The site on the PolC-type DNA polymerase III of Flavonifractor plautii posed a mixed chemical problem. It was made mostly of loops, with acidic and basic side chains beside small nonpolar residues and exposed backbone. An antibody settling there had to replace the hydrogen bonds those groups made with water while fitting an uneven surface.

Target sequence: MTTLEVCYEFYLRGFHFDTISIYESEATKFKVTENGLLPPFTAVHGLGETAAIDTVEKRKKKTFISIEEFSMCCNKLSKTHIEQLKKLGAFAGMAETSQITLF

Starting antibody Fv: VH: EVQLVESGGGLVQPGGSLRLSCATSGYDFDLYYTHWVRQAPGKGLEWVASIKVHIEKTNYNQRFKGRFTISLDKSKRTAYLQMNSLRAEDTAVYYCASSLHRYFLYWGQGTLVTVSS VL: DIQMTQSPSSLSASVGDRVTITCRASQSLSENLNRYLHWYQQKPGKAPKVLISYIASLQSGVPSRFSGSGSGTDFTLTISSLQPEDFATYYCQHSWNGLNTFGQGTKVEIK

This is the structural model for those sequences.
Amino acid sequence: MTTLEVCYEFYLRGFHFDTISIYESEATKFKVTENGLLPPFTAVHGLGETAAIDTVEKRKKKTFISIEEFSMCCNKLSKTHIEQLKKLGAFAGMAETSQITLF
Amino acid sequence: EVQLVESGGGLVQPGGSLRLSCATSGYDFDLYYTHWVRQAPGKGLEWVASIKVHIEKTNYNQRFKGRFTISLDKSKRTAYLQMNSLRAEDTAVYYCASSLHRYFLYWGQGTLVTVSS
Amino acid sequence: DIQMTQSPSSLSASVGDRVTITCRASQSLSENLNRYLHWYQQKPGKAPKVLISYIASLQSGVPSRFSGSGSGTDFTLTISSLQPEDFATYYCQHSWNGLNTFGQGTKVEIK
Repeated sequence: MTTLEVCYEFYLRGFHFDTISIYESEATKFKVTENGLLPPFTAVHGLGETAAIDTVEKRKKKTFISIEEFSMCCNKLSKTHIEQLKKLGAFAGMAETSQITLF
Repeated sequence: EVQLVESGGGLVQPGGSLRLSCATSGYDFDLYYTHWVRQAPGKGLEWVASIKVHIEKTNYNQRFKGRFTISLDKSKRTAYLQMNSLRAEDTAVYYCASSLHRYFLYWGQGTLVTVSS
Repeated sequence: DIQMTQSPSSLSASVGDRVTITCRASQSLSENLNRYLHWYQQKPGKAPKVLISYIASLQSGVPSRFSGSGSGTDFTLTISSLQPEDFATYYCQHSWNGLNTFGQGTKVEIK
């Protein structure tokens, strides 16, 4: 069953999409949750399978203090990917940095 | 600027009903969950109910045994809490809150509900 | 449902002290349940505000002296050097399967 066929079947069953989450989204597969159908990291435009898998593996080992730490640890994600994740609400109020801003 | 403004609190007799409103602005109401959280005087926080706005999916704290109903008016970006069969123990400040990822990111100021003879 | 129990219920501390507040879940069904633990600060007469999400993720505008940790059923909020503005009540919150549970709160008072 292709990814398109799976998405179509879920849509016909009345499932709604949830917001992509740095802690809950899978690398490549949509996840059925109590909150709806959770998009994978590969649903982000230009975010490939290798980067998505690396991100999921990195998050298994730690919880990130800030967006900056997430970006540094998940180093296969580009600055563009980080900005896309911000726009999609993946970080939702999370601090940009843990350091005191000098500017 | 994000705002959640609760209204509709007041004094009501035991067995009565009251409807609270939460008017929201400054964020994408449809993408967020809206929640009601209450706090009895001198007590802790207690989650009451949630609704995922764009799909209107609801979840309830079973402690209230169906007495409370959360609902929406999407055109007004407003959530409601209908409270029926009120008891003295329901006396509390009722907060409206919103979340995107399982935690309550935005909060209103709260509205006081007093259930007393 | 998962219940959250905080300890202590209250504590007295001085400015500059290291403060640790704990939150215990009644059970842990999987490693994923550990992630859904969040911390809030509430000052008298004010709404709560979120400090830390998903165990350790700092919220915007929250000073780095606040930190969270934990796994399994045991979670902690630590204030590394207590400041005058940190005297407040702190709550943990867990979210699973569309349900939300708060701990009973920990009041931090000036000594």

Residues are numbered sequentially along each chain, not by an antibody scheme. All structures, and all verdicts on whether a swap helped, hurt or preserved binding, came from computation rather than measurement. Each variant was made from the incumbent, the best design up to that point.

## Variant 1: light-chain 57 and 60

The variant with light-chain S57R and S60T was expected to bind far more weakly than the starting design. In CDR-L2, Ser57 had hydrogen-bonded to the target's Tyr23 and Phe64 backbone and rested against its Met94. Light-chain Ser60 had paired backbone to backbone with target Gly93. The variant could not be placed reliably. Arginine may have been too large for the serine's niche, but neither swap was tested alone.

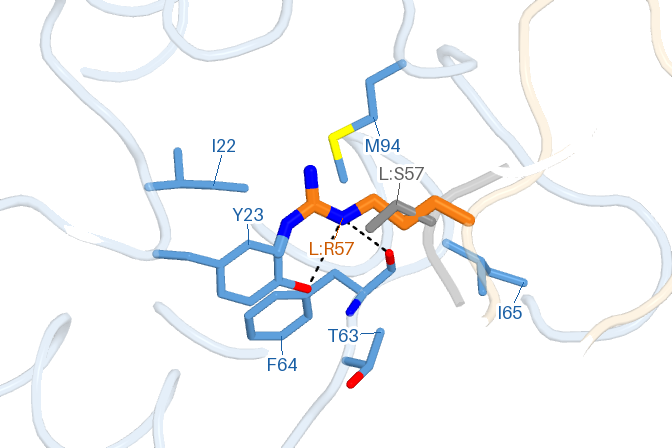
Light-chain S57R near target Tyr23, Phe64 and Met94, with the old side chain gray, the new one orange and target residues blue. Only one of the repeated predictions is pictured each time, with dashes for its possible hydrogen bonds; the description keeps to bonds found in a majority of the models.

## Variant 2: heavy-chain 105 and light-chain 57

Built with heavy-chain L105I and light-chain S57I, this variant was predicted to be much the weaker binder. Heavy-chain Leu105, in CDR-H3, had lain against target Gly93. Again no dependable complex emerged. Isoleucine at light-chain 57 replaced a hydroxyl with branched bulk, a plausible cause, though the other swap may have contributed.

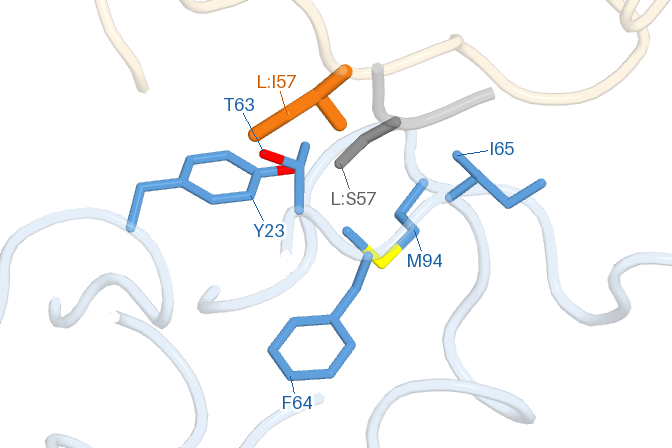
Light-chain S57I among target Tyr23, Phe64 and Met94.

## Variant 3: heavy-chain 100

Heavy-chain L100N sharply weakened predicted binding. This CDR-H3 leucine had packed against target Thr19 and Gly89, which asparagine only grazed. Heavy-chain Lys52 also lost its salt bridge to target Asp18, and light-chain Tyr54 its hydrogen bond to target Glu24. The shorter, polar side chain probably failed to fill a space that helped seat neighbouring loops.

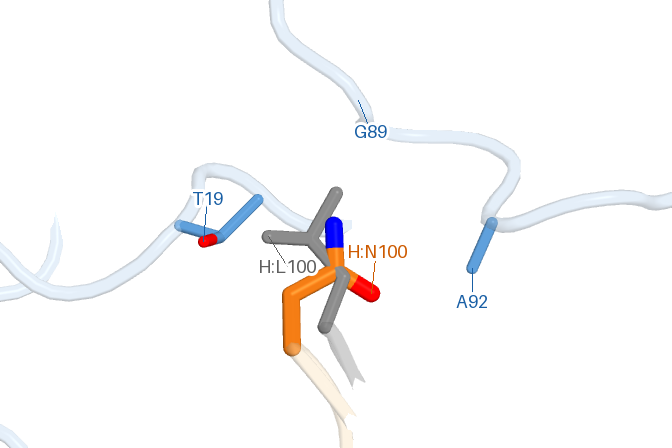
Heavy-chain L100N beside target Thr19, Gly89 and Ala92.

## Variant 4: heavy-chain 57 and 102

Grafting heavy-chain K57M and R102K onto the incumbent loosened its modelled grip. In CDR-H2, methionine merely leaned on target Glu34, whose backbone lysine had hydrogen-bonded. In CDR-H3, Arg102 had bridged target Glu24 and Glu34, whereas lysine held only Glu24. Arginine's broad guanidinium can span carboxylates more readily than lysine's compact tip, but either swap could have caused the loss.

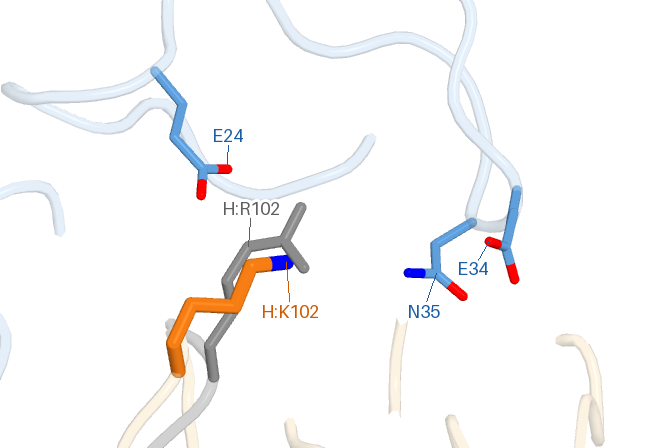
Heavy-chain R102K near target Glu24 and Glu34.

## Variant 5: heavy-chain 54 and light-chain 59

With heavy-chain H54A and light-chain Q59L, computed binding was stronger, and this variant became the incumbent. The CDR-H2 histidine had only brushed target His16 and Phe17, and alanine made no lasting contact. The CDR-L2 glutamine had skimmed target Gly93 to Ala95, whereas leucine settled onto Gly93. Glycine leaves a flat patch that a nonpolar side chain can cover. That may have helped, as may a new hydrogen bond from heavy-chain Tyr33 to target Asp18.

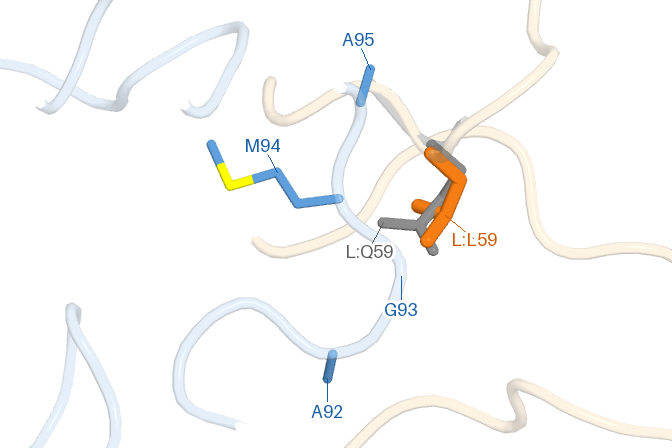
Light-chain Q59L beside target Gly93, Met94 and Ala95.

## Variant 6: heavy-chain 105 and light-chain 54

The binder with heavy-chain L105K and light-chain Y54R was a far weaker predicted hit than the incumbent. Heavy-chain Leu105 had by now been marginal, but Tyr54 in CDR-L2 had packed against target Tyr23 and hydrogen-bonded to target Glu24. Although arginine could in principle pair with that glutamate, no credible binding arrangement was found, leaving the cause unresolved.

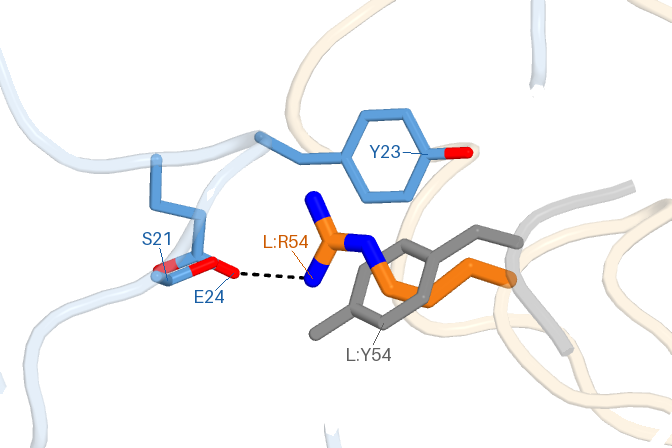
Light-chain Y54R near target Ser21, Tyr23 and Glu24.

## Variant 7: light-chain 59

The light-chain L59I variant was expected to bind about as tightly as the incumbent, which stayed. Isoleucine covered target Gly93 as leucine had, suggesting that this contact needed nonpolar surface without a particular branching pattern.

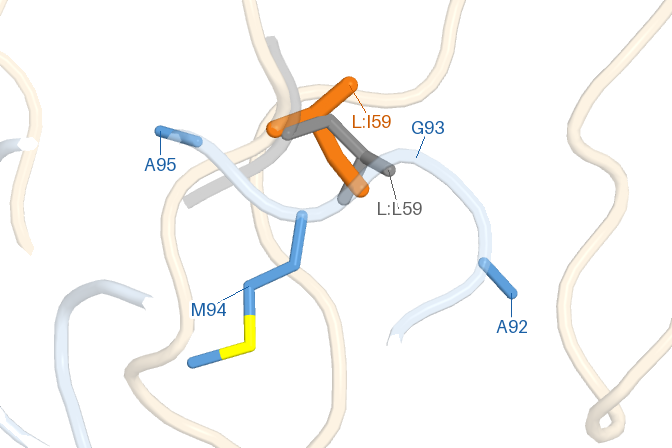
Light-chain L59I beside target Gly93 and Met94.

## Variant 8: heavy-chain 100 and 103

Built with heavy-chain L100F and Y103R, this variant was by far the weaker binder in the model. Leu100 had nestled against target Thr19, Gly89 and Ala92, while its CDR-H3 neighbour Tyr103 had hydrogen-bonded to the target's Ala92 backbone. The new complex was too uncertain to read. A rigid ring or an added charge could each have disturbed the loop.

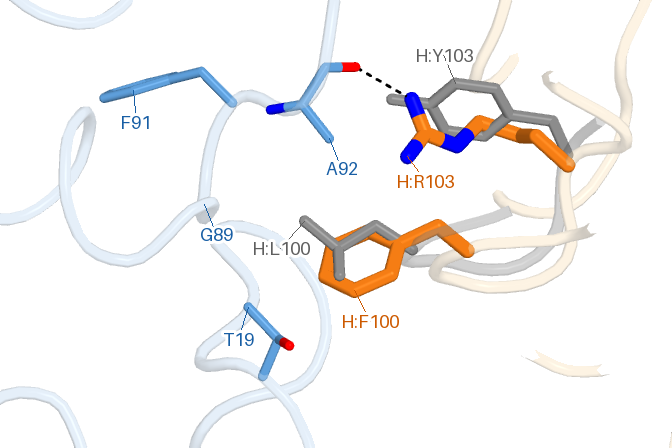
Heavy-chain L100F and Y103R near target Thr19, Gly89, Phe91 and Ala92.

## Variant 9: heavy-chain 100

Heavy-chain L100S greatly weakened computed binding. Serine made only glancing contact with target Asp18, Thr19 and Ala92, and heavy-chain Tyr33 lost its hydrogen bond to that aspartate. Like asparagine, it probably left leucine's space underfilled.

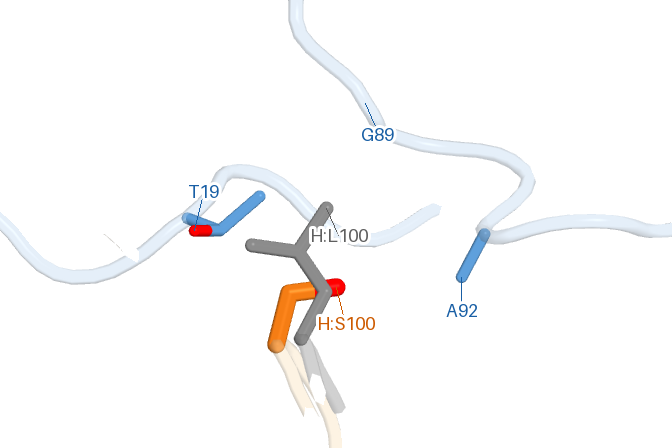
Heavy-chain L100S beside target Thr19, Gly89 and Ala92.

## Variant 10: heavy-chain 33 and light-chain 58

Grafting on heavy-chain Y33H and light-chain L58F loosened the predicted grip severely. In CDR-H1, histidine kept tyrosine's contacts with target Asn35 but not the hydrogen bond to target Asp18. In CDR-L2, phenylalanine preserved the backbone pairing with target Ile65 and Ala95 but lost leucine's packing on Ile65. Intact backbone bonds thus did not ensure a good fit, though the swaps' effects could not be separated.

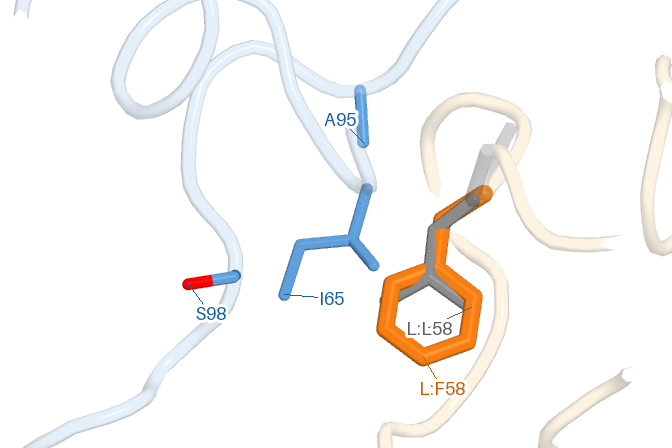
Light-chain L58F near target Ile65 and Ala95.

## Variant 11: heavy-chain 100

For heavy-chain L100Y, modelled binding was much weaker than the incumbent's. Tyrosine still packed against target Thr19, Gly89 and Ala92, so local contacts did not explain the drop. Farther off, heavy-chain Lys52 lost target Asp18 while heavy-chain Arg102 regained target Glu34, hinting that the larger ring had shifted the interface.

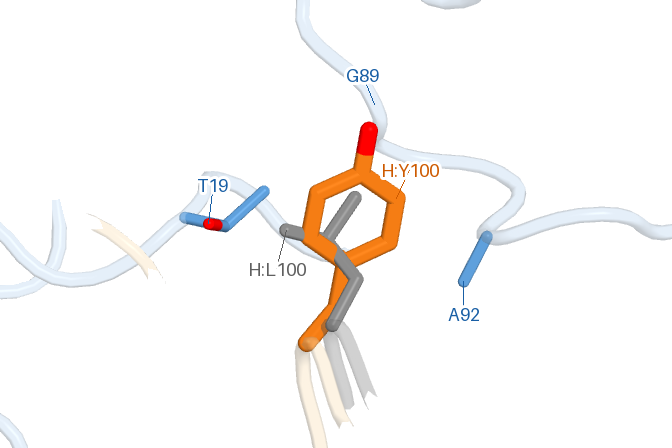
Heavy-chain L100Y beside target Thr19, Gly89 and Ala92.

## Variant 12: light-chain 36 and 57

The binder with light-chain Y36R and S57E was a much weaker computed hit. In CDR-L1, arginine turned tyrosine's packing on target Glu24 into salt bridges with Glu24 and Glu34. Glutamate at light-chain 57 touched target Tyr23 and Met94 but lost serine's hydrogen bonds, and the heavy chain's contacts with target Asp18 were reshuffled. The new charge pairs apparently could not offset the disruption.

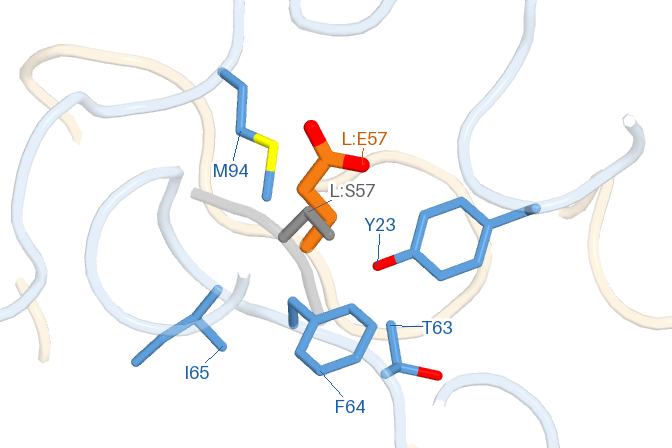
Light-chain S57E among target Tyr23, Phe64 and Met94.

## Variant 13: light-chain 36 and 54

The variant with light-chain Y36N and Y54F was expected to bind far more weakly. Asparagine hydrogen-bonded to target Glu24 instead of packing on it. Phenylalanine stayed against target Tyr23 but lacked the hydroxyl that had bonded to Glu24. This suggested that a new donor could not make up for the tyrosines' combined ring and hydroxyl contacts.

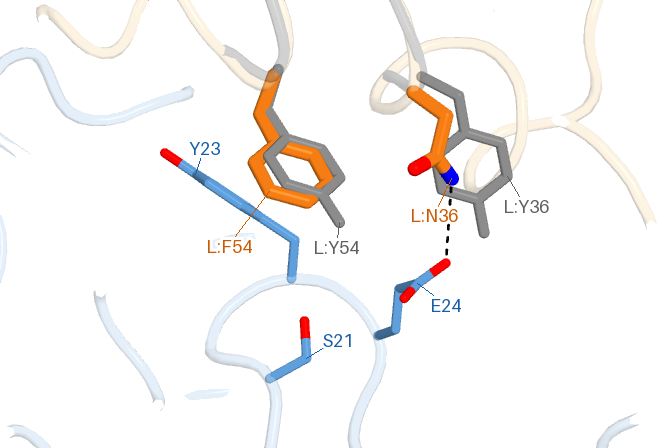
Light-chain Y54F and Y36N near target Tyr23 and Glu24.

## Variant 14: heavy-chain 31 and light-chain 54

Built with heavy-chain L31T and light-chain Y54M, this variant was the weaker predicted binder. In CDR-H1, threonine hardly reached target Thr19, much like leucine. Methionine kept the packing on target Tyr23 but gave up the hydrogen bond to target Glu24, which light-chain Tyr36 took on. Light-chain Ser57 also lost its bond to target Tyr23. The tyrosine swap seemed the likelier cause, though it was not isolated.

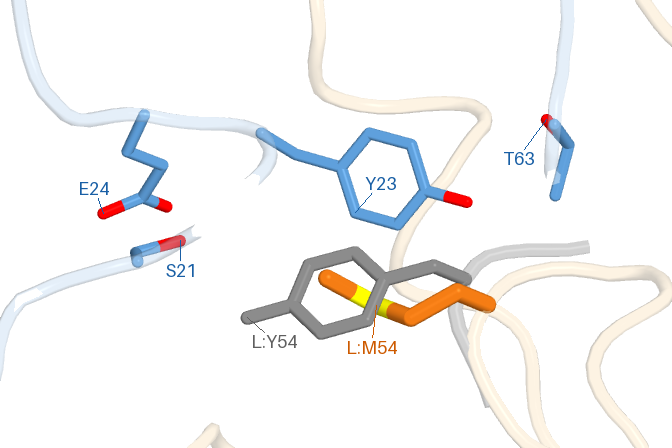
Light-chain Y54M near target Tyr23 and Glu24.

## Variant 15: light-chain 55 and 59

Light-chain I55A with L59Q weakened modelled binding. Neither residue at position 55 touched the target consistently, while the restored glutamine gave up leucine's packing on target Gly93. This supported a nonpolar residue at light-chain 59, although Ile55 might have helped shape CDR-L2.

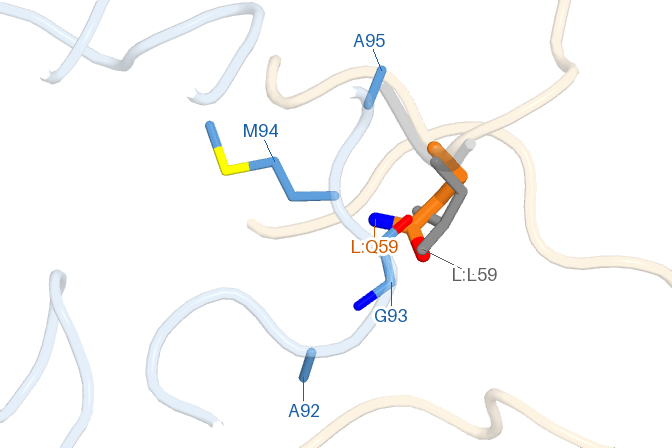
Light-chain L59Q beside target Gly93, Met94 and Ala95.

## Variant 16: heavy-chain 33 and light-chain 56

Grafting on heavy-chain Y33K and light-chain A56S improved the predicted grip, giving a new incumbent. Lysine kept the hydrogen bond to target Asn35 and traded the one to target Asp18 for a salt bridge with target Glu34. In CDR-L2, serine hydrogen-bonded to target Thr63, where alanine had only packed. Light-chain Arg35 moved from target Tyr23 toward Lys60 and Thr63. Both swaps found suitable polar partners, and either could have driven the gain.

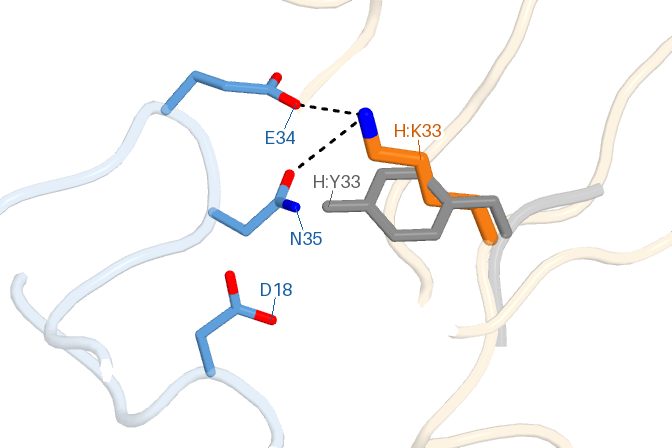
Heavy-chain Y33K near target Asp18, Glu34 and Asn35.

## Variant 17: heavy-chain 31

With heavy-chain L31Q, computed binding was stronger, and this variant took over as the incumbent. Leucine had scarcely met target Thr19, whereas glutamine hydrogen-bonded to it and to the target's Phe17 backbone. Since threonine had also made little contact here, glutamine probably gained by combining reach with a polar tip.

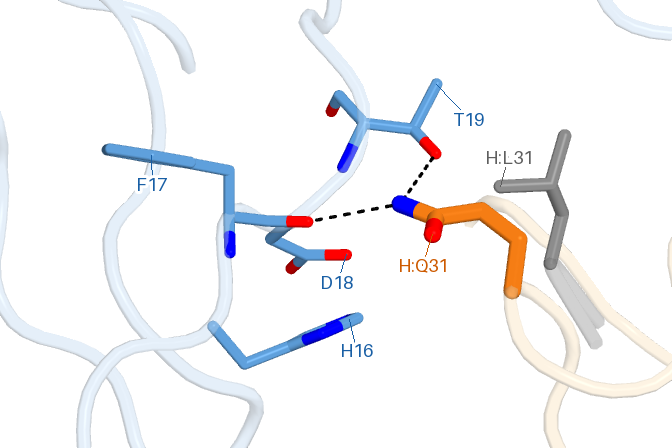
Heavy-chain L31Q beside target Phe17 and Thr19.

## Variant 18: light-chain 57

The binder with light-chain S57D was a far weaker predicted hit. Aspartate retained serine's hydrogen bonds to target Tyr23 and Phe64 and added packing, so its own contacts did not explain the loss. Partly burying a charge may have been costly. Elsewhere, light-chain Arg35 let go of target Lys60, and heavy-chain Tyr103 of the target's Phe91 backbone.

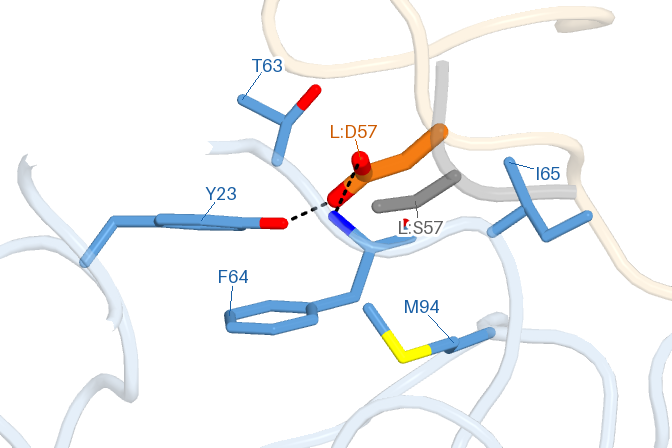
Light-chain S57D among target Tyr23, Phe64 and Met94.

## What the predictions favored

The best design was variant 17, carrying heavy-chain L31Q, Y33K and H54A with light-chain A56S and Q59L. Its modelled interface was confident, and its predicted binding far exceeded that of the start.

Final design: VH: EVQLVESGGGLVQPGGSLRLSCATSGYDFDQYKTHWVRQAPGKGLEWVASIKVAIEKTNYNQRFKGRFTISLDKSKRTAYLQMNSLRAEDTAVYYCASSLHRYFLYWGQGTLVTVSS VL: DIQMTQSPSSLSASVGDRVTITCRASQSLSENLNRYLHWYQQKPGKAPKVLISYISSLLSGVPSRFSGSGSGTDFTLTISSLQPEDFATYYCQHSWNGLNTFGQGTKVEIK

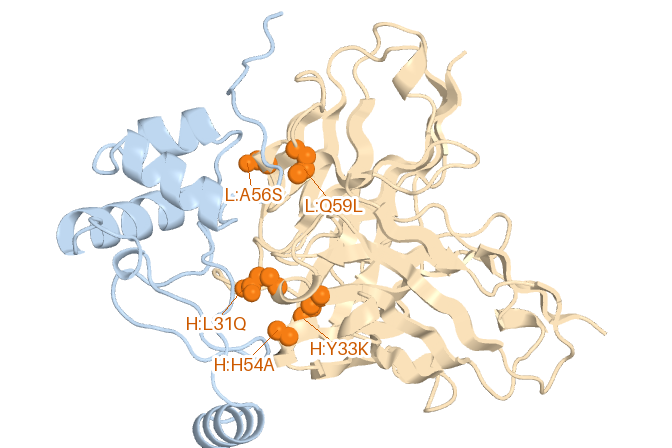
The final complex, with the target pale blue, the binder pale orange and side chains changed from the start as orange spheres.

The predictions favored leucine at heavy-chain 100, against target Thr19, Gly89 and Ala92, and a small, neutral serine at light-chain 57, beside target Tyr23, Phe64 and Met94. Light-chain Leu58 and Ser60 paired with target backbone, and leucine or isoleucine at light-chain 59 covered target Gly93.

The target's acidic patch was met by heavy-chain Lys52 at Asp18, heavy-chain Lys33 and Lys57 at Glu34, and heavy-chain Arg102 with light-chain Tyr36 and Tyr54 at Glu24. A long polar side chain was favored at heavy-chain 31, and a small hydroxyl at light-chain 56 was part of an improved pair.

The changes to avoid were smaller polar or aromatic residues at heavy-chain 100, bulk or charge at light-chain 57 and, on evidence from paired swaps only, removal of light-chain Tyr54. Added salt bridges did not raise predicted binding when the fit around these positions was disturbed.